# Designing a minibinder for ribosomal protein uL6

The target is large ribosomal subunit protein uL6.

Target sequence: MSRIGNAPIEIPKGLKVKTEGQTIAVEGPKGKLSFDVPEPITFGIENEVITFKRPNDERNVRALHGMARAMTNNMVVGCSVGFKKTLEIIGVGYRAIVKGKNVDLTLGFSHPISYPLPEGVTAEVDKEGKLHLSSADKALLGSVAADIRRYRPPEPYKGKGVRYAGEHIIRKEGKARGKK

Starting binder: GEIDMEEILRELREYLEEAKESGDSPEEYMFSYFLYVYQDYKDDLGMSALELMEEFMEVLEEFEKQ

Modelled complex:
């Protein structure tokens, strides 16, 4: 049996978990999320613990089992504590400003960029100019972070651009084609 | 109007590259994209969740061997 899929999920206080058929819905201080568990994976809630069961040990069944547990755990963590991602904006004159539900970016283009934040994602810029994104929805948060980074990914020589916090970008592409 | 599985798998590969760039788990990114595809297209796929996961696992395994 896979230990990941079998690991129980403890429901923290202040979190509401409801199930109907194959749907698990989670509501907490940071938001509401739901997830439809694909058959043949089943689940139960007992003593404020969520567990998942699979009918056999076939590779694809074990993968679905692991997915159900991982995605449900992300909902529990996201709705209770939330997720954060930080983007570093590197370059002279490059910056982000949060205006309402938009992130306005100055990234060296001939025009400013205004990125509309989807529902459930919030942003703030700290004193160092770093962009902090928050959401209960881990996948949505990652998608938003990737979208913003994609406007100006770090260039390979000086690292100018938008990068994930702690990202190491120095990659020589082997473009030194001089005769020597 | 038919589901283009080759396009879905190509998008999955791009999503896995994003996971590496962000320092996140490619497997978890595959799970998220699996749900996106399955929930939106399950009535049109002509595939069970097990069949779709088999396709996705093949891509993940190929990706992790690079």
């Amino acid at each position: 049996m896979s230990r990941i899929g079998n690991a129980p999920i403890e429901i923290p206080k202040g979190l509401k978990v409801k199930t109907e058929g194959q749907t698990i819905a989670v509501e907490g201080p940071k938001g509401k999320l739901s997830f439809d568990v694909p058959e043949p994976i089943t689940f139960g809630i007992e003593n404020e613990v969520i567990t998942f069961k699979r009918p056999n040990d076939e590779r694809n069944v074990r993968a679905l089992h692991g997915m159900a547990r991982a995605m449900t755990n992300n909902m529990v963590v996201g709705c209770s504590v939330g997720f954060k991602k930080t983007l570093e904006i590197i370059g002279v004159g490059y910056r982000a400003i949060v205006k309402g539900k938009n992130v306005d970016l100055t990234l060296g283009f001939s025009h400013p960029i205004s990125y509309p934040l989807p529902e459930g994602v919030t942003a703030e810029v700290d004193k160092e100019g770093k962009l902090h994104l928050s959401s209960a929805d881990k996948a949505l948060l990652g998608s938003v972070a990737a979208d913003i980074r994609r406007y100006r990914p770090p260039e390979p020589y000086k690292g100018k651009g938008v990068r994930y916090a702690g990202e190491h970008i120095i990659r020589k592409e082997g473009k030194a084609r001089g005769k020597k | 109007g038919e589901i283009d599985m080759e396009e879905i798998l190509r998008e999955l590969r791009e999503y896995l590259e994003e996971a590496k760039e962000s320092g996140d788990s490619p497997e978890e990114y595959m799970f998220s994209y699996f749900l996106y595809v399955y929930q939106d297209y399950k009535d049109d796929l002509g595939m069970s969740a097990l069949e779709l996961m088999e396709e996705f696992m093949e891509v993940l395994e190929e990706f992790e061997k690079q």

All structures and effects on binding here are computed, and none has been tested experimentally.

## Binder helix 2 and target K138

Problem: Binder E28 forms a salt bridge with target K138. Before we order E28→N, should we expect it to hurt binding?

Solution: Yes, predicted binding suffers, so the starting design remains the parent, the design we build on. N28 only grazes target A70, M71 and K138. A shorter, uncharged amide probably cannot stand in for the charge pair.

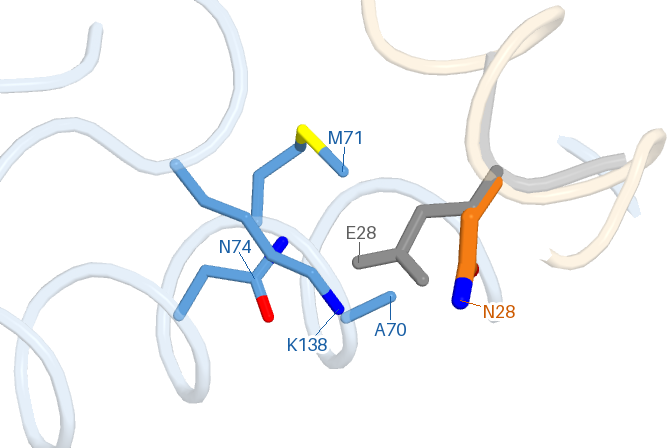
E28→N beside target A70, M71, N74 and K138, with the old side chain gray, the new one orange and target residues blue. Each close-up shows one of several predicted models, with close polar atoms joined by dashes; the text goes by what most predictions agree on, which may be fewer bonds.

## Binder helix 3 around target N60 and L64

Problem: Binder M53 rests against target N60, A63 and L64. Following M53→V, how does the mutant compare with the parent?

Solution: It is predicted to bind comparably, and the parent stays. V53 keeps N60 and L64 but loses A63, while binder A49 loses target L64. Valine may supply just enough nonpolar bulk.

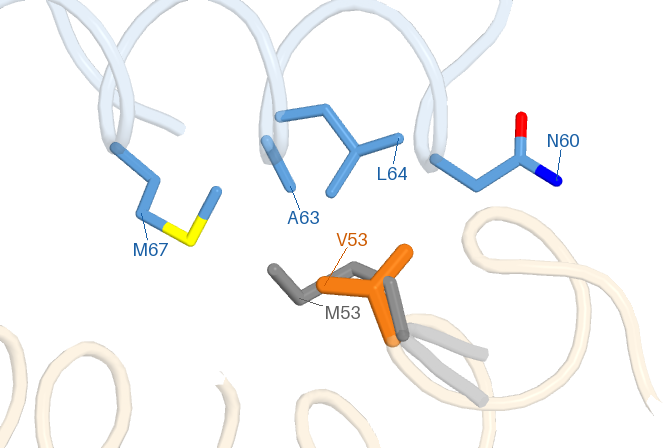
M53→V among target N60, A63, L64 and M67.

Problem: Binder L50 touches target P40, N60, V61 and L64, and its backbone hydrogen-bonds to N60. Where does L50→M belong: stronger binder, weaker binder or no change?

Solution: A much weaker binder, by prediction. The mutant cannot be placed reliably on the target, so no contacts explain why such a conservative replacement costs so much.

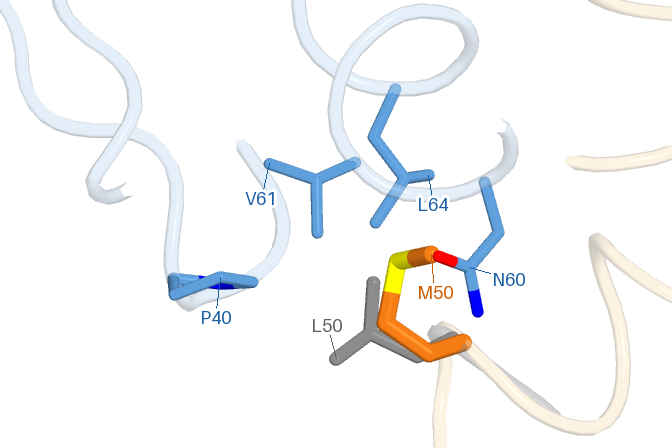
L50→M laid onto the parent's pose, with target P40, N60, V61 and L64.

Problem: Take binder L50 again, with the same four neighbors. Is L50→H likely to harm binding?

Solution: Yes, modeled binding weakens. H50 keeps the backbone hydrogen bond and still touches target N60, but loses P40, V61 and L64. A rigid, polar ring probably fits poorly among these nonpolar residues.

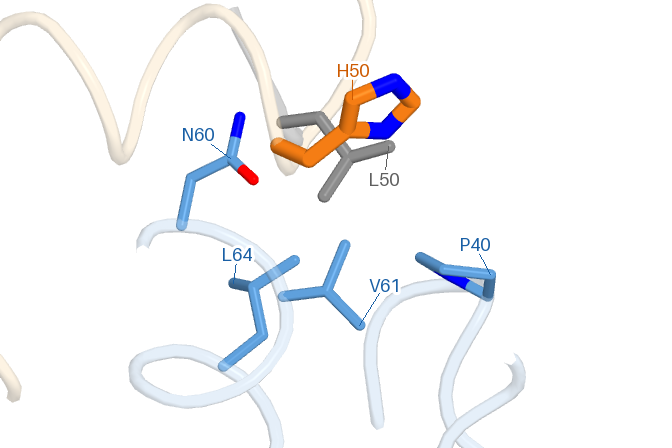
L50→H near target P40, N60, V61 and L64.

Problem: Return to binder M53, lying on target N60, A63 and L64. How does M53→H measure up against the parent?

Solution: It is predicted to bind far worse, and no trustworthy arrangement of the complex emerges. Since valine is tolerated, histidine's polarity or shape is the likely trouble.

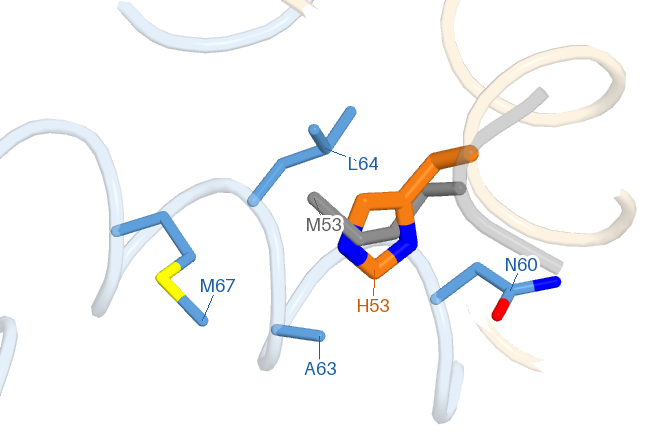
M53→H with target N60, A63, L64 and M67.

Problem: L50→A shortens the binder side chain that meets target P40, N60, V61 and L64. Stronger, weaker or unchanged?

Solution: Stronger, in the prediction, and this mutant becomes the parent. A50 retains only the backbone hydrogen bond to target N60, while binder M57 gains contact with N60. A small side chain may let the helix settle better than leucine, methionine or histidine allows. Touching the target does not necessarily make a side chain useful.

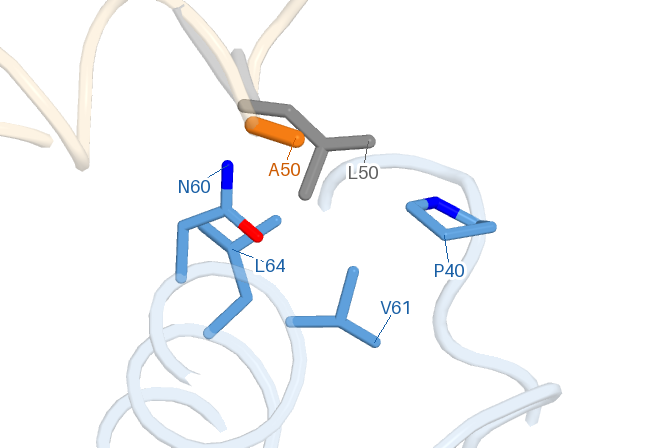
L50→A facing target P40, N60, V61 and L64.

## Contacts along the three helices and the first loop

Problem: Binder S22, on helix 1, sits against target Y164. Before S22→M goes on the order sheet, does it look harmful?

Solution: Yes, computed binding falls sharply. M22 still touches Y164, so the contacts do not explain the drop.

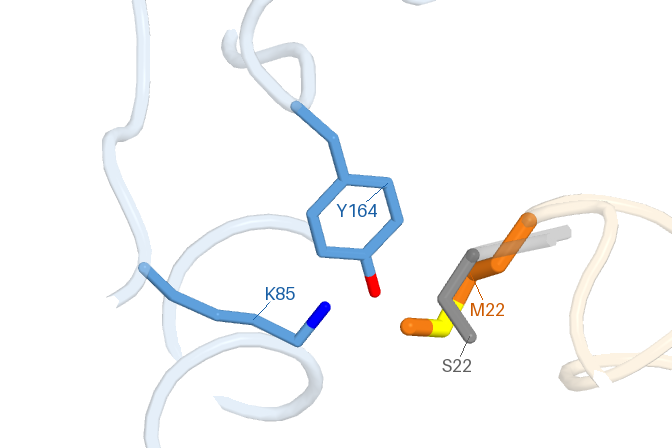
S22→M alongside target K85 and Y164.

Problem: Binder F31, on helix 2, covers target G66, M67, A70 and M71. After F31→K, how does binding compare with the parent's?

Solution: It is expected to be far worse, and the mutant's position on the target becomes uncertain. Glycine and alanine leave room on a helix for a broad ring, and a flexible, charged lysine is probably a poor cover for that nonpolar surface.

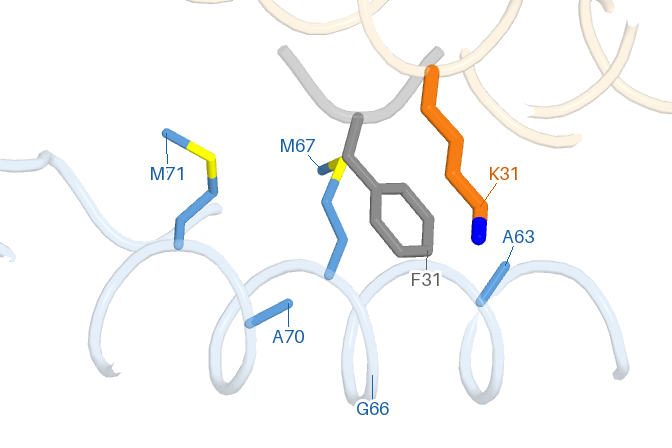
F31→K opposite target A63, G66, M67, A70 and M71.

Problem: Binder E61, on helix 3, pairs its charge with target R59. Which bin takes E61→D: stronger, weaker or no change?

Solution: Essentially no predicted change, so E61 stays. D61 preserves the salt bridge, presumably because the long arginine can accommodate a shorter acid.

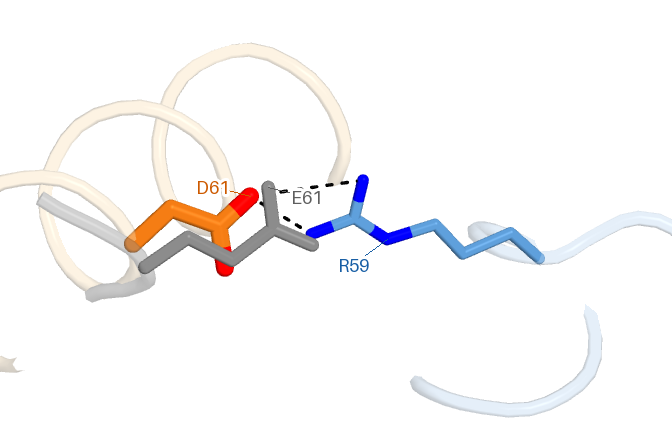
E61→D next to target R59.

Problem: Binder D24, in the loop after helix 1, makes a salt bridge with target K85. Would you expect D24→V to cost any binding?

Solution: Yes, the predicted loss is large. V24 hardly reaches K85 and has no charge to offer it. The missing salt bridge is the likely cause, though a branched valine might also strain the loop.

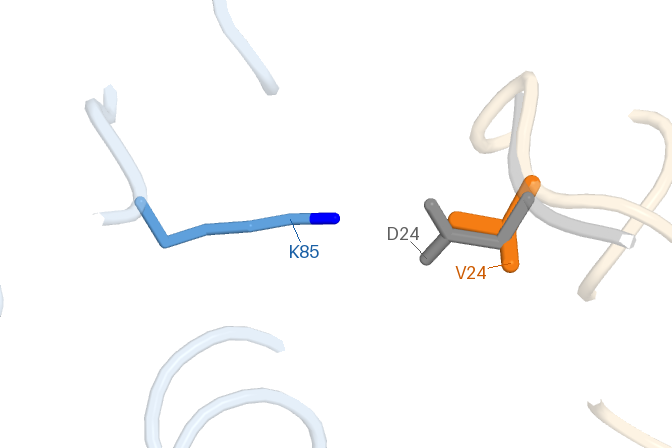
D24→V beside target K85.

## Nonpolar contacts around target L64 and M67

Problem: Binder M53 still contacts target N60, A63 and L64 in the parent carrying A50. Following M53→Q, how does the mutant fare?

Solution: Its modeled binding is far worse, with no dependable placement on the target. Glutamine is close to methionine in length, which suggests that this position needs nonpolar character.

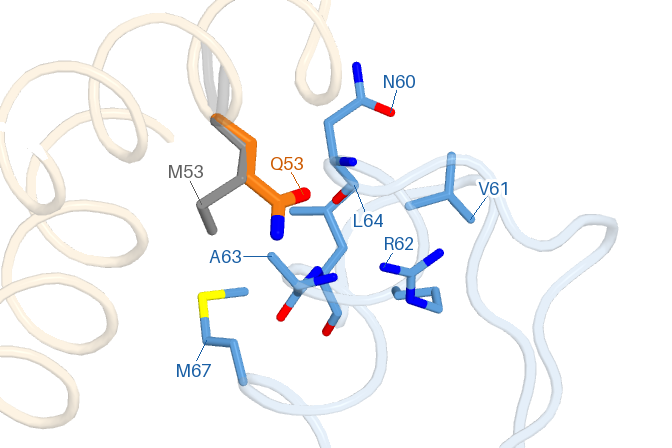
M53→Q laid onto the parent's pose, with target N60, V61, R62, A63, L64 and M67.

Problem: M53→A leaves just a methyl group where the binder meets target N60, A63 and L64. Is that a stronger binder, a weaker one or neither?

Solution: Much weaker, as computed, and the bound geometry is again unresolved. Being nonpolar is apparently not enough, and the position seems to need some bulk too.

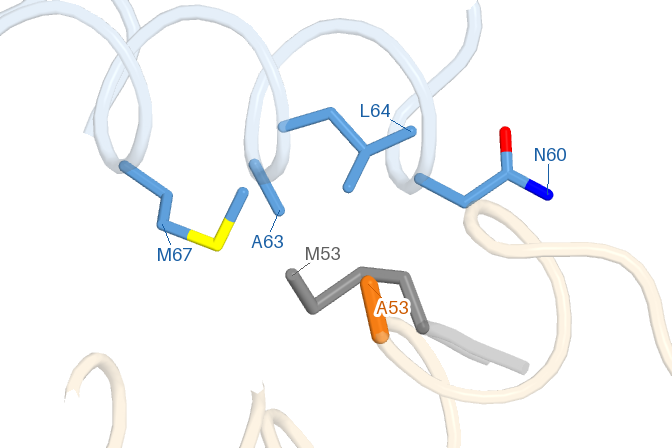
M53→A amid target N60, A63, L64 and M67.

Problem: Binder L35, on helix 2, leans on target F35, M67 and M71. If we order L35→A, should we expect binding to suffer?

Solution: No, predicted binding improves, and the new parent carries both A35 and A50. Binder A35 touches only target F35, while binder M53 now reaches target M67. As at position 50, removing bulk may let a neighbor fit more closely.

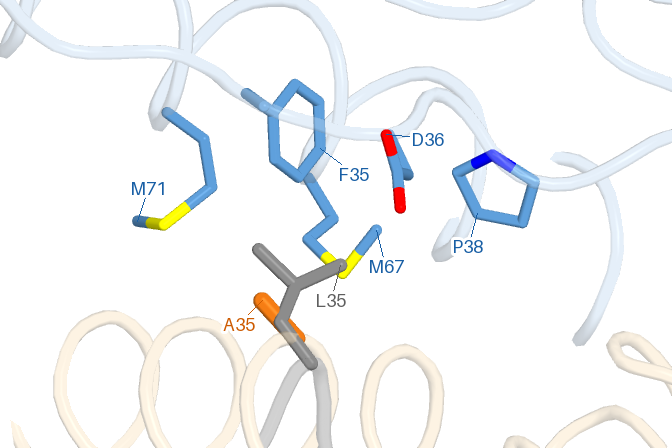
L35→A with target F35, D36, P38, M67 and M71.

Problem: Binder F31 now lies over target G66, M67 and A70. Where does F31→L stand relative to this parent?

Solution: Far below it in predicted binding. L31 holds only M67. Binder E28 also loses its salt bridge with target K138, binder E21 its packing against target R149, and binder M53 its contact with target M67. With both leucine and lysine faring badly, the ring's size and flatness probably help seat the whole binder.

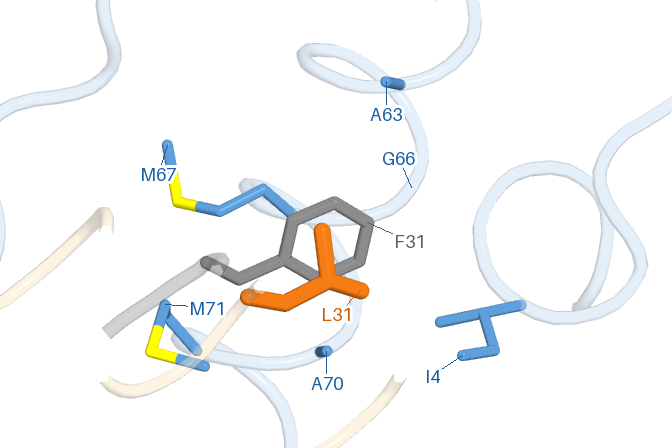
F31→L near target I4, A63, G66, M67, A70 and M71.

## The patches at target Y164 and R59

Problem: With both alanines in place, binder S22 still touches target Y164. How would you sort S22→M in this parent: stronger, weaker or unchanged?

Solution: Weaker, according to the prediction. M22 adds target G142 and A146 to Y164, but binder E21 no longer nestles against target R149. The larger side chain may disturb how helix 1 sits, which would fit the loss in both parents.

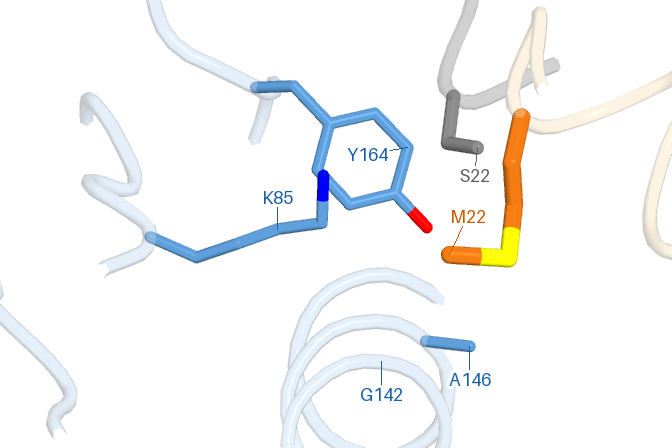
S22→M among target K85, G142, A146 and Y164.

Problem: Binder M57, on helix 3, meets target R59, N60 and A63. After M57→L, how do mutant and parent compare?

Solution: They are predicted to bind about equally, so M57 stays. L57 keeps the same partners, suggesting that similar nonpolar bulk suffices. Binder E21 loses its packing against target R149, and binder M53 loses target M67, without evident cost. Those two contacts alone are therefore unlikely to explain the earlier outcomes.

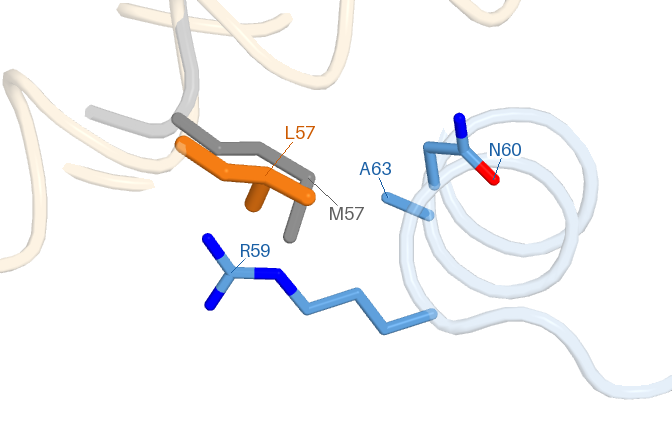
M57→L against target R59, N60 and A63.

## The whole interface

The best design carries L35→A and L50→A, and is predicted to bind far better than the starting design.

Final binder: GEIDMEEILRELREYLEEAKESGDSPEEYMFSYFAYVYQDYKDDLGMSAAELMEEFMEVLEEFEKQ

Its interface is modeled with confidence. Further contacts absent at the start include binder E18 against target A146, binder Y38 against target P38, and a salt bridge from binder K42 to target D36.

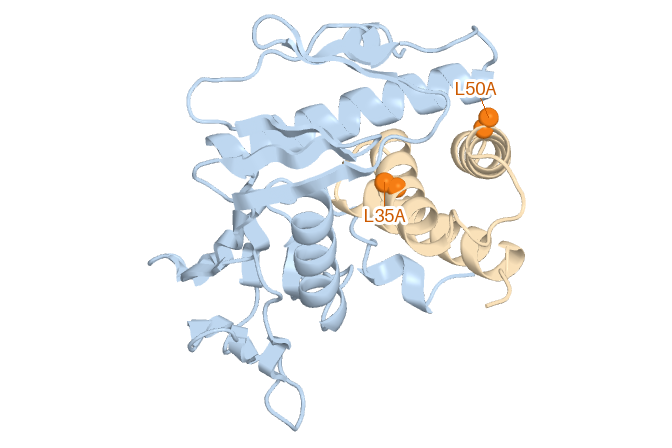
The final complex, with the target pale blue, the binder pale orange and the replaced side chains, A35 and A50, as orange spheres.

What does uL6 want from a binder? The predictions favor a nonpolar center built on binder F31 and M53, covering the target helix from N60 to A70. Position 31 does best with its aromatic ring, while leucine and lysine are costly. Position 53 calls for nonpolar bulk: methionine serves, as does valine in the starting design, but histidine, glutamine and alanine are best avoided. Position 57 accepts methionine or leucine.

Around that center, the predictions favor small binder side chains: alanine at 35 and 50, and serine over methionine at 22. They also favor acids at binder 24 and 28, facing target K85 and K138, while either acid serves at 61 opposite target R59. Avoid stripping those charges, and avoid adding bulk merely to touch more of the target.